Substitutions in an antibody Fv against a KTSC domain protein

The target was a KTSC domain-containing protein from Roseobacteraceae: MIDIKIIESPLSQSVTVEGHRFNIQIYRGQETSWTLEIVNSNGTSFVWDELFQTGKDALRAALADFKNSQLKIF

The starting antibody Fv, numbered sequentially along each chain, was: VH: QVQLVQSGAEVKKPGASVKVSCKGSGYTLINDAIHWVRQAPGQRLEWIGEITPKDGEIYYNQKFKGRVTLTVDISASTAYMELSSLRSEDTAVYYCARENLFSPVLDYLLVWGQGTLVTVSS VL: DVVMTQSPLSLPVTPGEPASISCRSSQSLQNSRGTNLLNWYLQKPGQSPQLLIYGASNRASGVPDRFSGSGSGTDFTLKISRVEAEDVGVYYCMQYKQRPNTFGQGTKVEIK

Backbone model:
């Protein structure tokens, strides 16, 4: 059995926005760029189509979306 | 209130090194990226690099590759920029600036240190 | 590197009159979500840069509403609807879409 090694960024975090809790998950494989996933309080997952060159770039994208998005999208 | 307080002015000879400090007042730097920017007399602002203590990532402007080292001492809430092999064209004011990684507001590089004049003269 | 070009480089203004500063980038500053990764800073004489506008059009906390930013992609504008004496200094645009982050040449605003 081959284990797939997932590297999670230390920048992964939970945030509360307008009373709603979200988990920002930033992770990659050993040879990949960073994946950004946001999980809402119902466990629903929203994954960005693009990969990010750095974990900080992924976090910046998540925070920009919280500023500009309607929470219904997540 | 968040402040970044930098070390005092330095006068150096060509070929020397300088290490500028940037202390976070009243908070720890663990949730920040600290950026370094310089401004030579009469010139535009120039980005040197950034350090993110939480994930250990450091990025340098290629212009300074091999001459600049960024570090952070979290227990002292202090970031450092060391520039080696100094030349007269490195004479500039050096700033540190804060990127708050855990703020829901995307106001990139809001808080700046007061600047540190580094003069390189023969 | 993304090249940032400001115009004009020098802008003498009469107090109470409008001012307008242009910034152009050599590449689009929009990310995949449509956000423009461009900020405006004011550096008053003898001071550190202070943030005025982030994301091309959002005023930073405490910035008067006479300052406004607009534009998208590669063309951006900062406007001051009525220049006051406290507005003198050098204005810089900065892109943070890619590393290295890069600044415009600066526009020196002064009272004539």
């Amino acid at each position: 059995m081959i284990d797939i090694k997932i590297i999670e960024s230390p920048l992964s975090q939970s945030v509360t926005v307008e009373g709603h809790r979200f988990n920002i998950q930033i992770y990659r494989g050993q040879e990949t760029s960073w994946t950004l996933e946001i999980v809402n309080s119902n466990g629903t997952s929203f994954v960005w189509d693009e990969l990010f060159q750095t974990g900080k770039d992924a976090l910046r994208a998540a925070l920009a979306d919280f500023k500009n998005s309607q929470l219904k999208i997540f | 209130q968040v402040q970044l307080v930098q070390s005092g002015a330095e006068v150096k000879k060509p070929g020397a090194s300088v290490k500028v400090s940037c202390k976070g007042s009243g908070y720890t730097l663990i949730n920040d990226a600290i950026h370094w920017v310089r401004q030579a007399p009469g010139q535009r602002l120039e980005w040197i690099g950034e350090i993110t203590p939480k994930d250990g990532e450091i990025y340098y402007n290629q212009k300074f590759k091999g001459r600049v080292t960024l570090t952070v001492d979290i227990s002292a809430s202090t970031a450092y920029m060391e520039l080696s092999s100094l030349r007269s064209e490195d004479t500039a004011v050096y700033y540190c600036a804060r990127e708050n990684l855990f703020s829901p507001v995307l106001d990139y590089l809001l808080v700046w240190g007061q600047g540190t004049l580094v003069t390189v003269s023969s | 590197d993304v090249v940032m070009t400001q115009s004009p480089l020098s802008l003498p203004v009469t107090p109470g009159e409008p001012a307008s500063i242009s910034c152009r980038s050599s590449q689009s500053l929009q990310n995949s979500r449509g956000t423009n990764l461009l900020n405006w800073y004011l550096q008053k004489p003898g001071q550190s840069p202070q943030l005025l506008i982030y994301g091309a059009s959002n005023r930073a906390s405490g910035v008067p509403d006479r300052f406004s930013g607009s534009g998208s992609g590669t063309d951006f504008t900062l406007k001051i609807s009525r220049v006051e004496a406290e507005d003198v200094g050098v204005y810089y645009c900065m892109q943070y879409k890619q590393r290295p982050n890069t600044f415009g040449q600066g526009t020196k605003v002064e009272i004539k």

The site centered on a target helix bearing Lys56, Asp57, Arg60, Asp65 and Lys67, flanked by strands and loops. At the start, heavy Glu50 and Glu99 formed salt bridges to the helix's basic residues, and light Arg33 and Arg99 to its acidic ones. Every structure and binding outcome here was predicted from modeled complexes, not measured. Each round modified the template, meaning the best design so far.

Round 1 changed heavy aspartate 55 to tryptophan, heavy leucine 106 to isoleucine and light asparagine 58 to aspartate. The variant underperformed in silico. In the template, heavy Asp55 lay against target Pro10 and Leu11, heavy Leu106 met Arg60 and Ala64, and light Asn58 grazed Lys67. The new complex could not be modeled reliably, leaving the cause open.

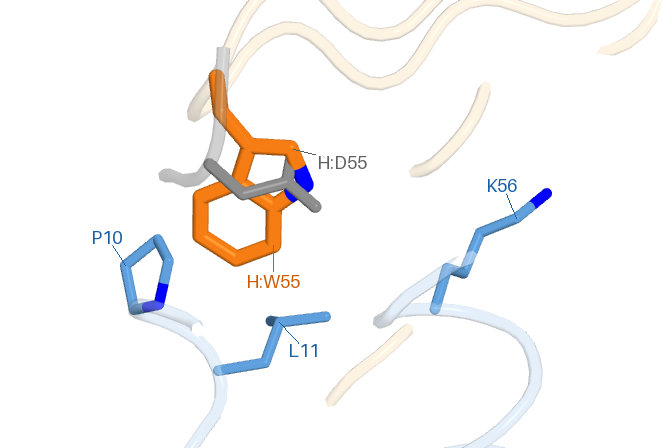
Heavy aspartate 55 to tryptophan near target Pro10 and Leu11, with the old side chain gray, the new one orange and target residues blue. Here and below, any dashes link polar atoms that lie close in one sampled model; the text goes by what most predictions agree on, which may be fewer bonds.

Round 2 took heavy histidine 35 to glutamate, glutamate 50 to tryptophan and glutamate 99 to glutamine. Expected affinity was about unchanged, so the template stayed. Heavy positions 50 and 99 lost their salt bridges, but heavy Glu35 formed one with target Lys56, and heavy Trp50 rested against Thr54 and Lys56. The relocated charge and added packing may have offset the losses.

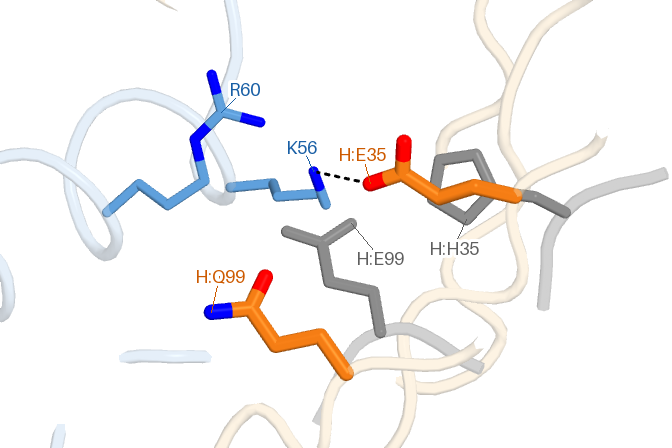
Heavy glutamate 99 to glutamine and histidine 35 to glutamate, with target Lys56 and Arg60.

In round 3, light serine 32 to glycine performed about like the template in silico and was not kept. Glycine lost the serine's hydrogen bond to target Glu50, suggesting that this bond contributed little.

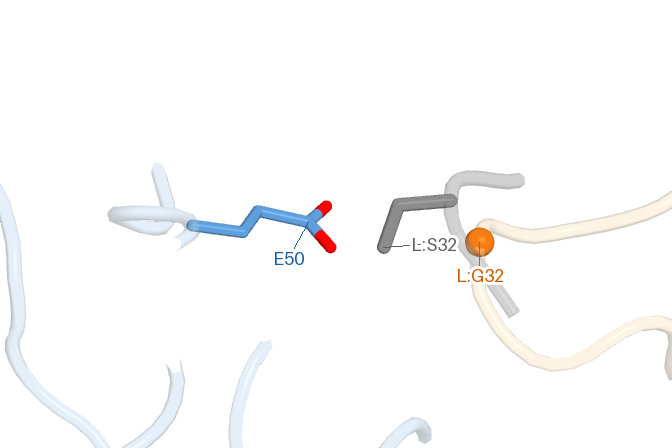
Light serine 32 to glycine, with target Glu50.

Round 4, heavy tyrosine 59 to serine, was expected to enhance affinity and became the template. The ring had leaned on target Thr54, whereas serine made no lasting contact. Elsewhere, heavy Phe102 reached target Leu11, and heavy Leu106 traded Arg60 for Leu63. The benefit may have been indirect, with the smaller residue letting these hydrophobic pairs meet.

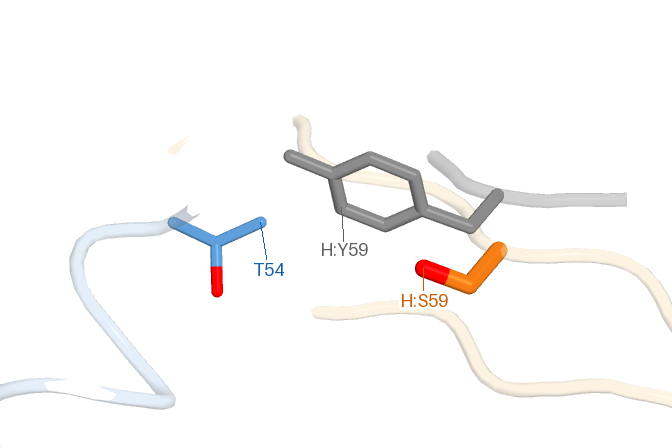
Heavy tyrosine 59 to serine, with target Thr54.

Round 5 changed light arginine 33 to aspartate, which was expected to hurt and was dropped. The arginine had stretched across target Phe46 and Trp48 and formed a salt bridge with Asp65. The short aspartate lost that packing and put one negative charge beside another, a likely source of repulsion.

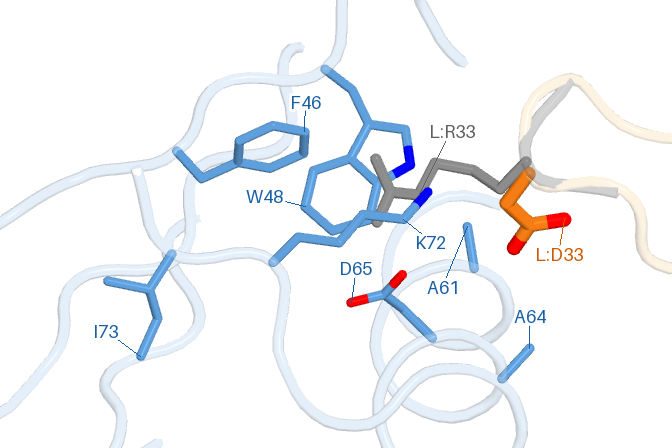
Light arginine 33 to aspartate, with target Phe46, Trp48 and Asp65.

Round 6 combined heavy glutamate 50 to aspartate, light serine 32 to phenylalanine and light tyrosine 96 to histidine. By the model, this design was far less likely to bind. The original residues had supplied, respectively, a salt bridge to target Lys56, a hydrogen bond to target Glu50, and packing and a backbone hydrogen bond to target Arg60. Without a dependable new structure, no single substitution could be blamed.

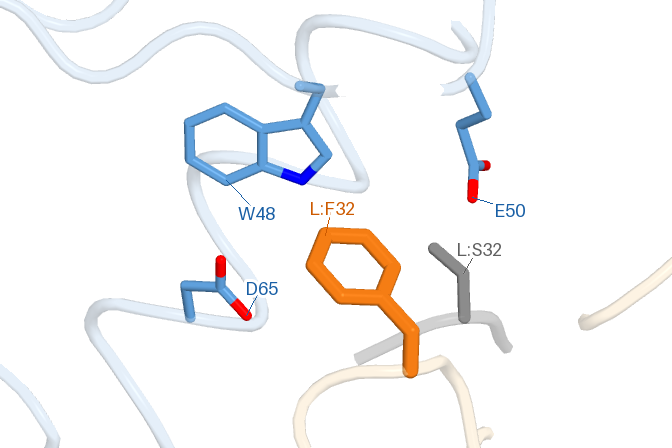
Light serine 32 to phenylalanine, with target Trp48, Glu50 and Asp65.

Round 7 changed heavy aspartate 55 to serine, heavy glutamate 99 to threonine and light threonine 35 to asparagine. Predicted binding held roughly level, and the template stood. Heavy Ser55 still touched target Pro10 and Leu11, while heavy Thr99 lost the bridges to Lys56 and Arg60. Light Asn35 kept a hydrogen bond to target Asn68 and added one to Asp65, perhaps compensating.

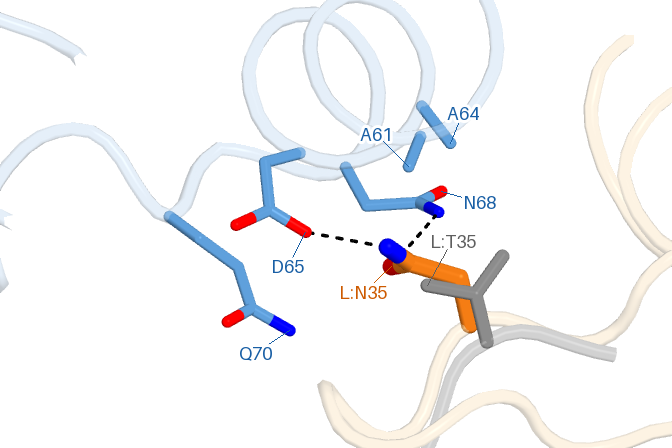
Light threonine 35 to asparagine, with target Ala64, Asp65 and Asn68.

In round 8, light arginine 99 to leucine was expected to reduce affinity and was set aside. Arginine had paired with target Asp57 despite lying near the positive Lys56 and Arg60, and leucine made no persistent contact. The attraction apparently outweighed the nearby repulsion.

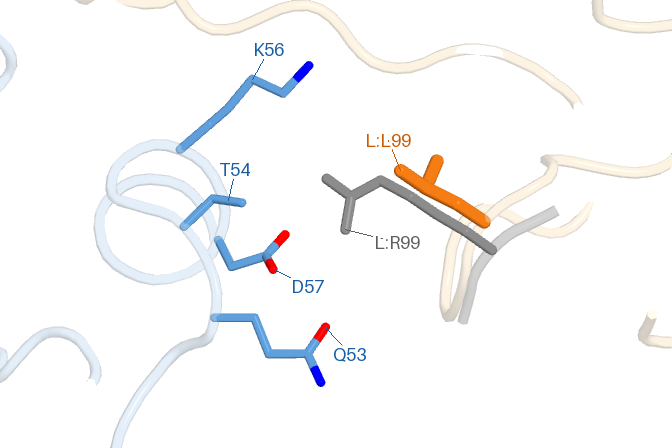
Light arginine 99 to leucine, with target Lys56 and Asp57.

Round 9 took heavy leucine 106 to methionine, light arginine 33 to isoleucine and light arginine 99 to glutamate. It underperformed the template by a wide margin in silico. No reliable binding geometry emerged, but removing the positive partners of both target Asp57 and Asp65 was a plausible cause. The effect of replacing heavy Leu106, which had touched target Leu63, could not be separated out.

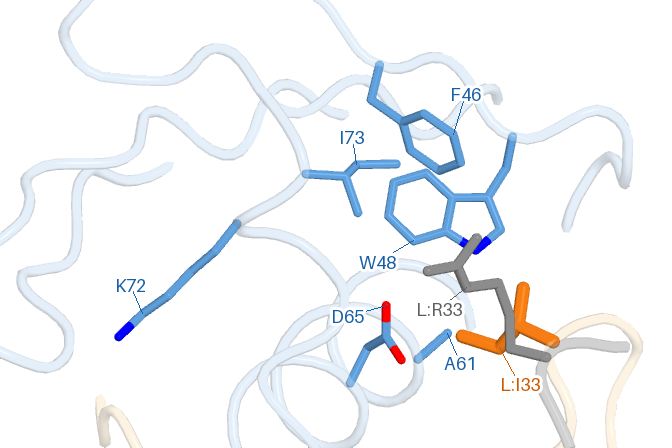
Light arginine 33 to isoleucine, with target Phe46, Trp48 and Asp65.

Round 10 changed heavy proline 104 to asparagine, light arginine 33 to histidine and light arginine 99 to lysine. The model rated it less likely to bind than the template. Heavy Asn104 gained a hydrogen bond to the backbone of target Thr16, and light Lys99 preserved the Asp57 bridge. However, light His33 lost target Phe46 and held Asp65 by a hydrogen bond instead of a salt bridge, while heavy Glu99 lost its bridge to Lys56. Weaker charge pairing may have been responsible.

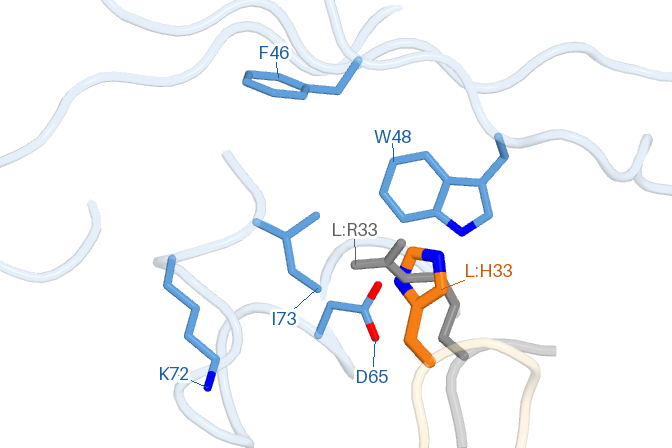
Light arginine 33 to histidine, with target Phe46, Trp48 and Asp65.

Round 11 combined heavy glutamate 99 to glycine, heavy serine 103 to aspartate and light serine 32 to glycine. Together they were expected to hurt greatly. Heavy Glu99 had bridged target Lys56 and Arg60, and heavy Ser103 had only brushed Gln13 and Leu63. The variant's placement was uncertain, but the light substitution had been neutral alone in round 3, so suspicion fell on the heavy pair.

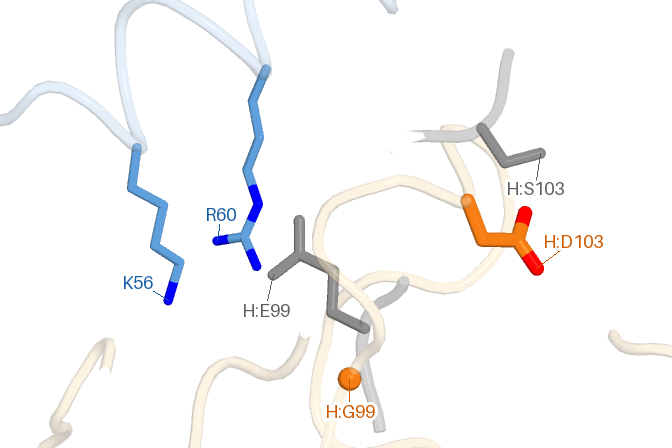
Heavy glutamate 99 to glycine and serine 103 to aspartate, with target Lys56 and Arg60.

Round 12 changed heavy aspartate 55 to asparagine, heavy leucine 101 to isoleucine and light tyrosine 54 to arginine. Expected affinity fell sharply, and the template remained. Heavy Leu101 had nestled against target Lys56 and Leu59, its backbone bonded to Gln13, while light Tyr54 had hydrogen-bonded to Lys67. Branching near the backbone or an arginine beside that lysine could have interfered, though there was no trustworthy structure to check.

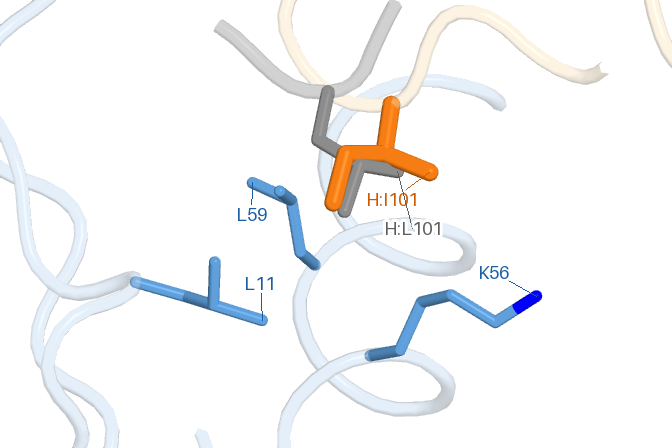
Heavy leucine 101 to isoleucine, with target Leu11, Lys56 and Leu59.

Round 13 took heavy proline 53 to valine, heavy valine 105 to leucine and light leucine 37 to phenylalanine. This design outperformed the template in silico and replaced it. Neither new heavy residue held a steady target contact. Light Phe37 reached target Arg60, which the leucine had not. Aromatic rings often pack well against arginine, but the gain belonged to the three substitutions together.

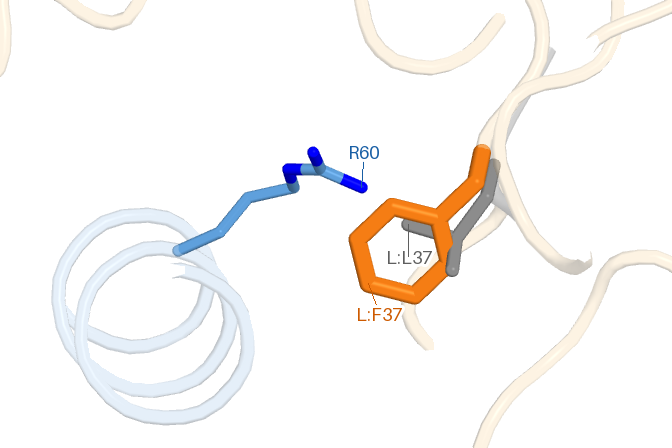
Light leucine 37 to phenylalanine, with target Arg60.

Round 14 changed heavy lysine 54 to tryptophan, heavy glutamate 99 to isoleucine and light arginine 99 to histidine. Binding became far less likely, by the model, and none was kept. Heavy Lys54 had touched target Pro10, and the other two had bridged Lys56, Arg60 and Asp57. Losing those charge pairs was a plausible cause, although the new complex was too uncertain to interpret.

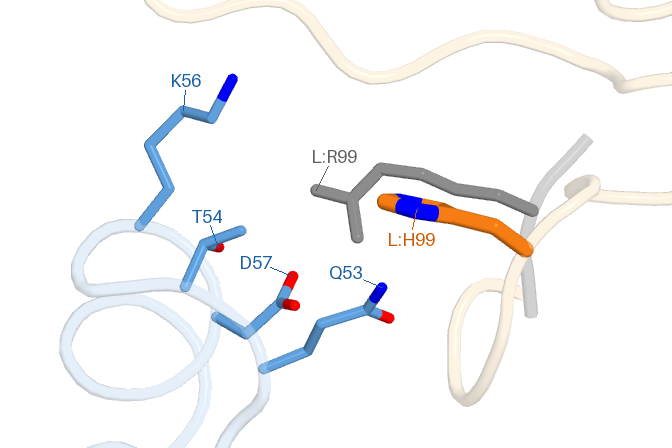
Light arginine 99 to histidine, with target Lys56 and Asp57.

Round 15 combined heavy asparagine 100 to proline, heavy leucine 105 to threonine and light tyrosine 54 to glycine. The set was expected to help and was carried forward. Both heavy positions had lacked steady contacts. Now their backbones hydrogen-bonded to target Arg60, and heavy Thr105 also made a backbone-to-backbone bond with target Leu63. Light Gly54 gave up target Lys67, light Phe37 left Arg60, and heavy Leu106 left Leu63. A stiffening proline and the room freed by the tyrosine may have let the heavy CDR3 loop reseat against the helix.

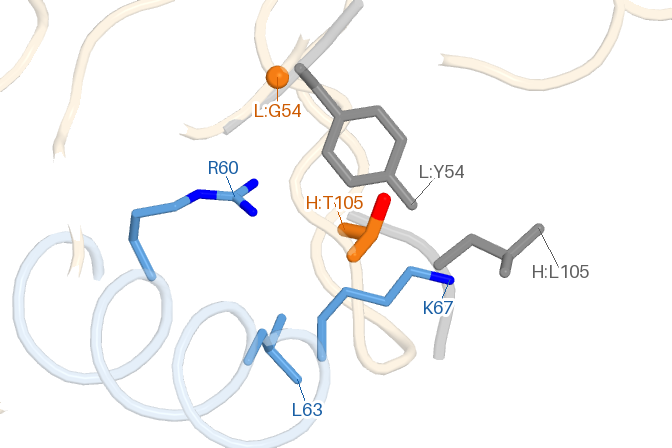
Heavy leucine 105 to threonine and light tyrosine 54 to glycine, with target Arg60, Leu63 and Lys67.

The round 15 design was the best overall, far outperforming the start in silico with a confidently modeled interface. It carried heavy Val53, Ser59, Pro100 and Thr105, and light Phe37 and Gly54.

Its sequence was: VH: QVQLVQSGAEVKKPGASVKVSCKGSGYTLINDAIHWVRQAPGQRLEWIGEITVKDGEISYNQKFKGRVTLTVDISASTAYMELSSLRSEDTAVYYCAREPLFSPTLDYLLVWGQGTLVTVSS VL: DVVMTQSPLSLPVTPGEPASISCRSSQSLQNSRGTNFLNWYLQKPGQSPQLLIGGASNRASGVPDRFSGSGSGTDFTLKISRVEAEDVGVYYCMQYKQRPNTFGQGTKVEIK

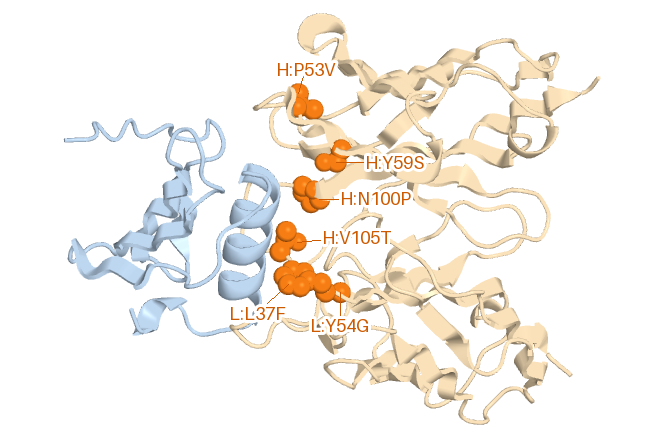
The final complex, with the target pale blue, the binder pale orange and side chains differing from the start as orange spheres.

Against this target, the predictions favored arginines at light 33 and 99, facing target Asp65 and Asp57, with light Arg33 also covering target Phe46 and Trp48. Every design replacing either fared worse, including two single substitutions. The best design also placed acids at heavy 50 and 99 opposite target Lys56 and Arg60, though their loss was tolerated in two combinations that added contacts elsewhere.

Around these charges, the predictions favored a close-fitting heavy CDR3, with nonpolar Leu101, Pro104 and Leu106 providing packing and Pro100 and Thr105 providing backbone hydrogen bonds. Small serine was preferred to tyrosine at heavy 59, while the other retained substitutions were supported only as groups. The main things to avoid were an acid facing target Asp65, an uncharged residue facing target Asp57, and the removal of several salt bridges with nothing to replace them.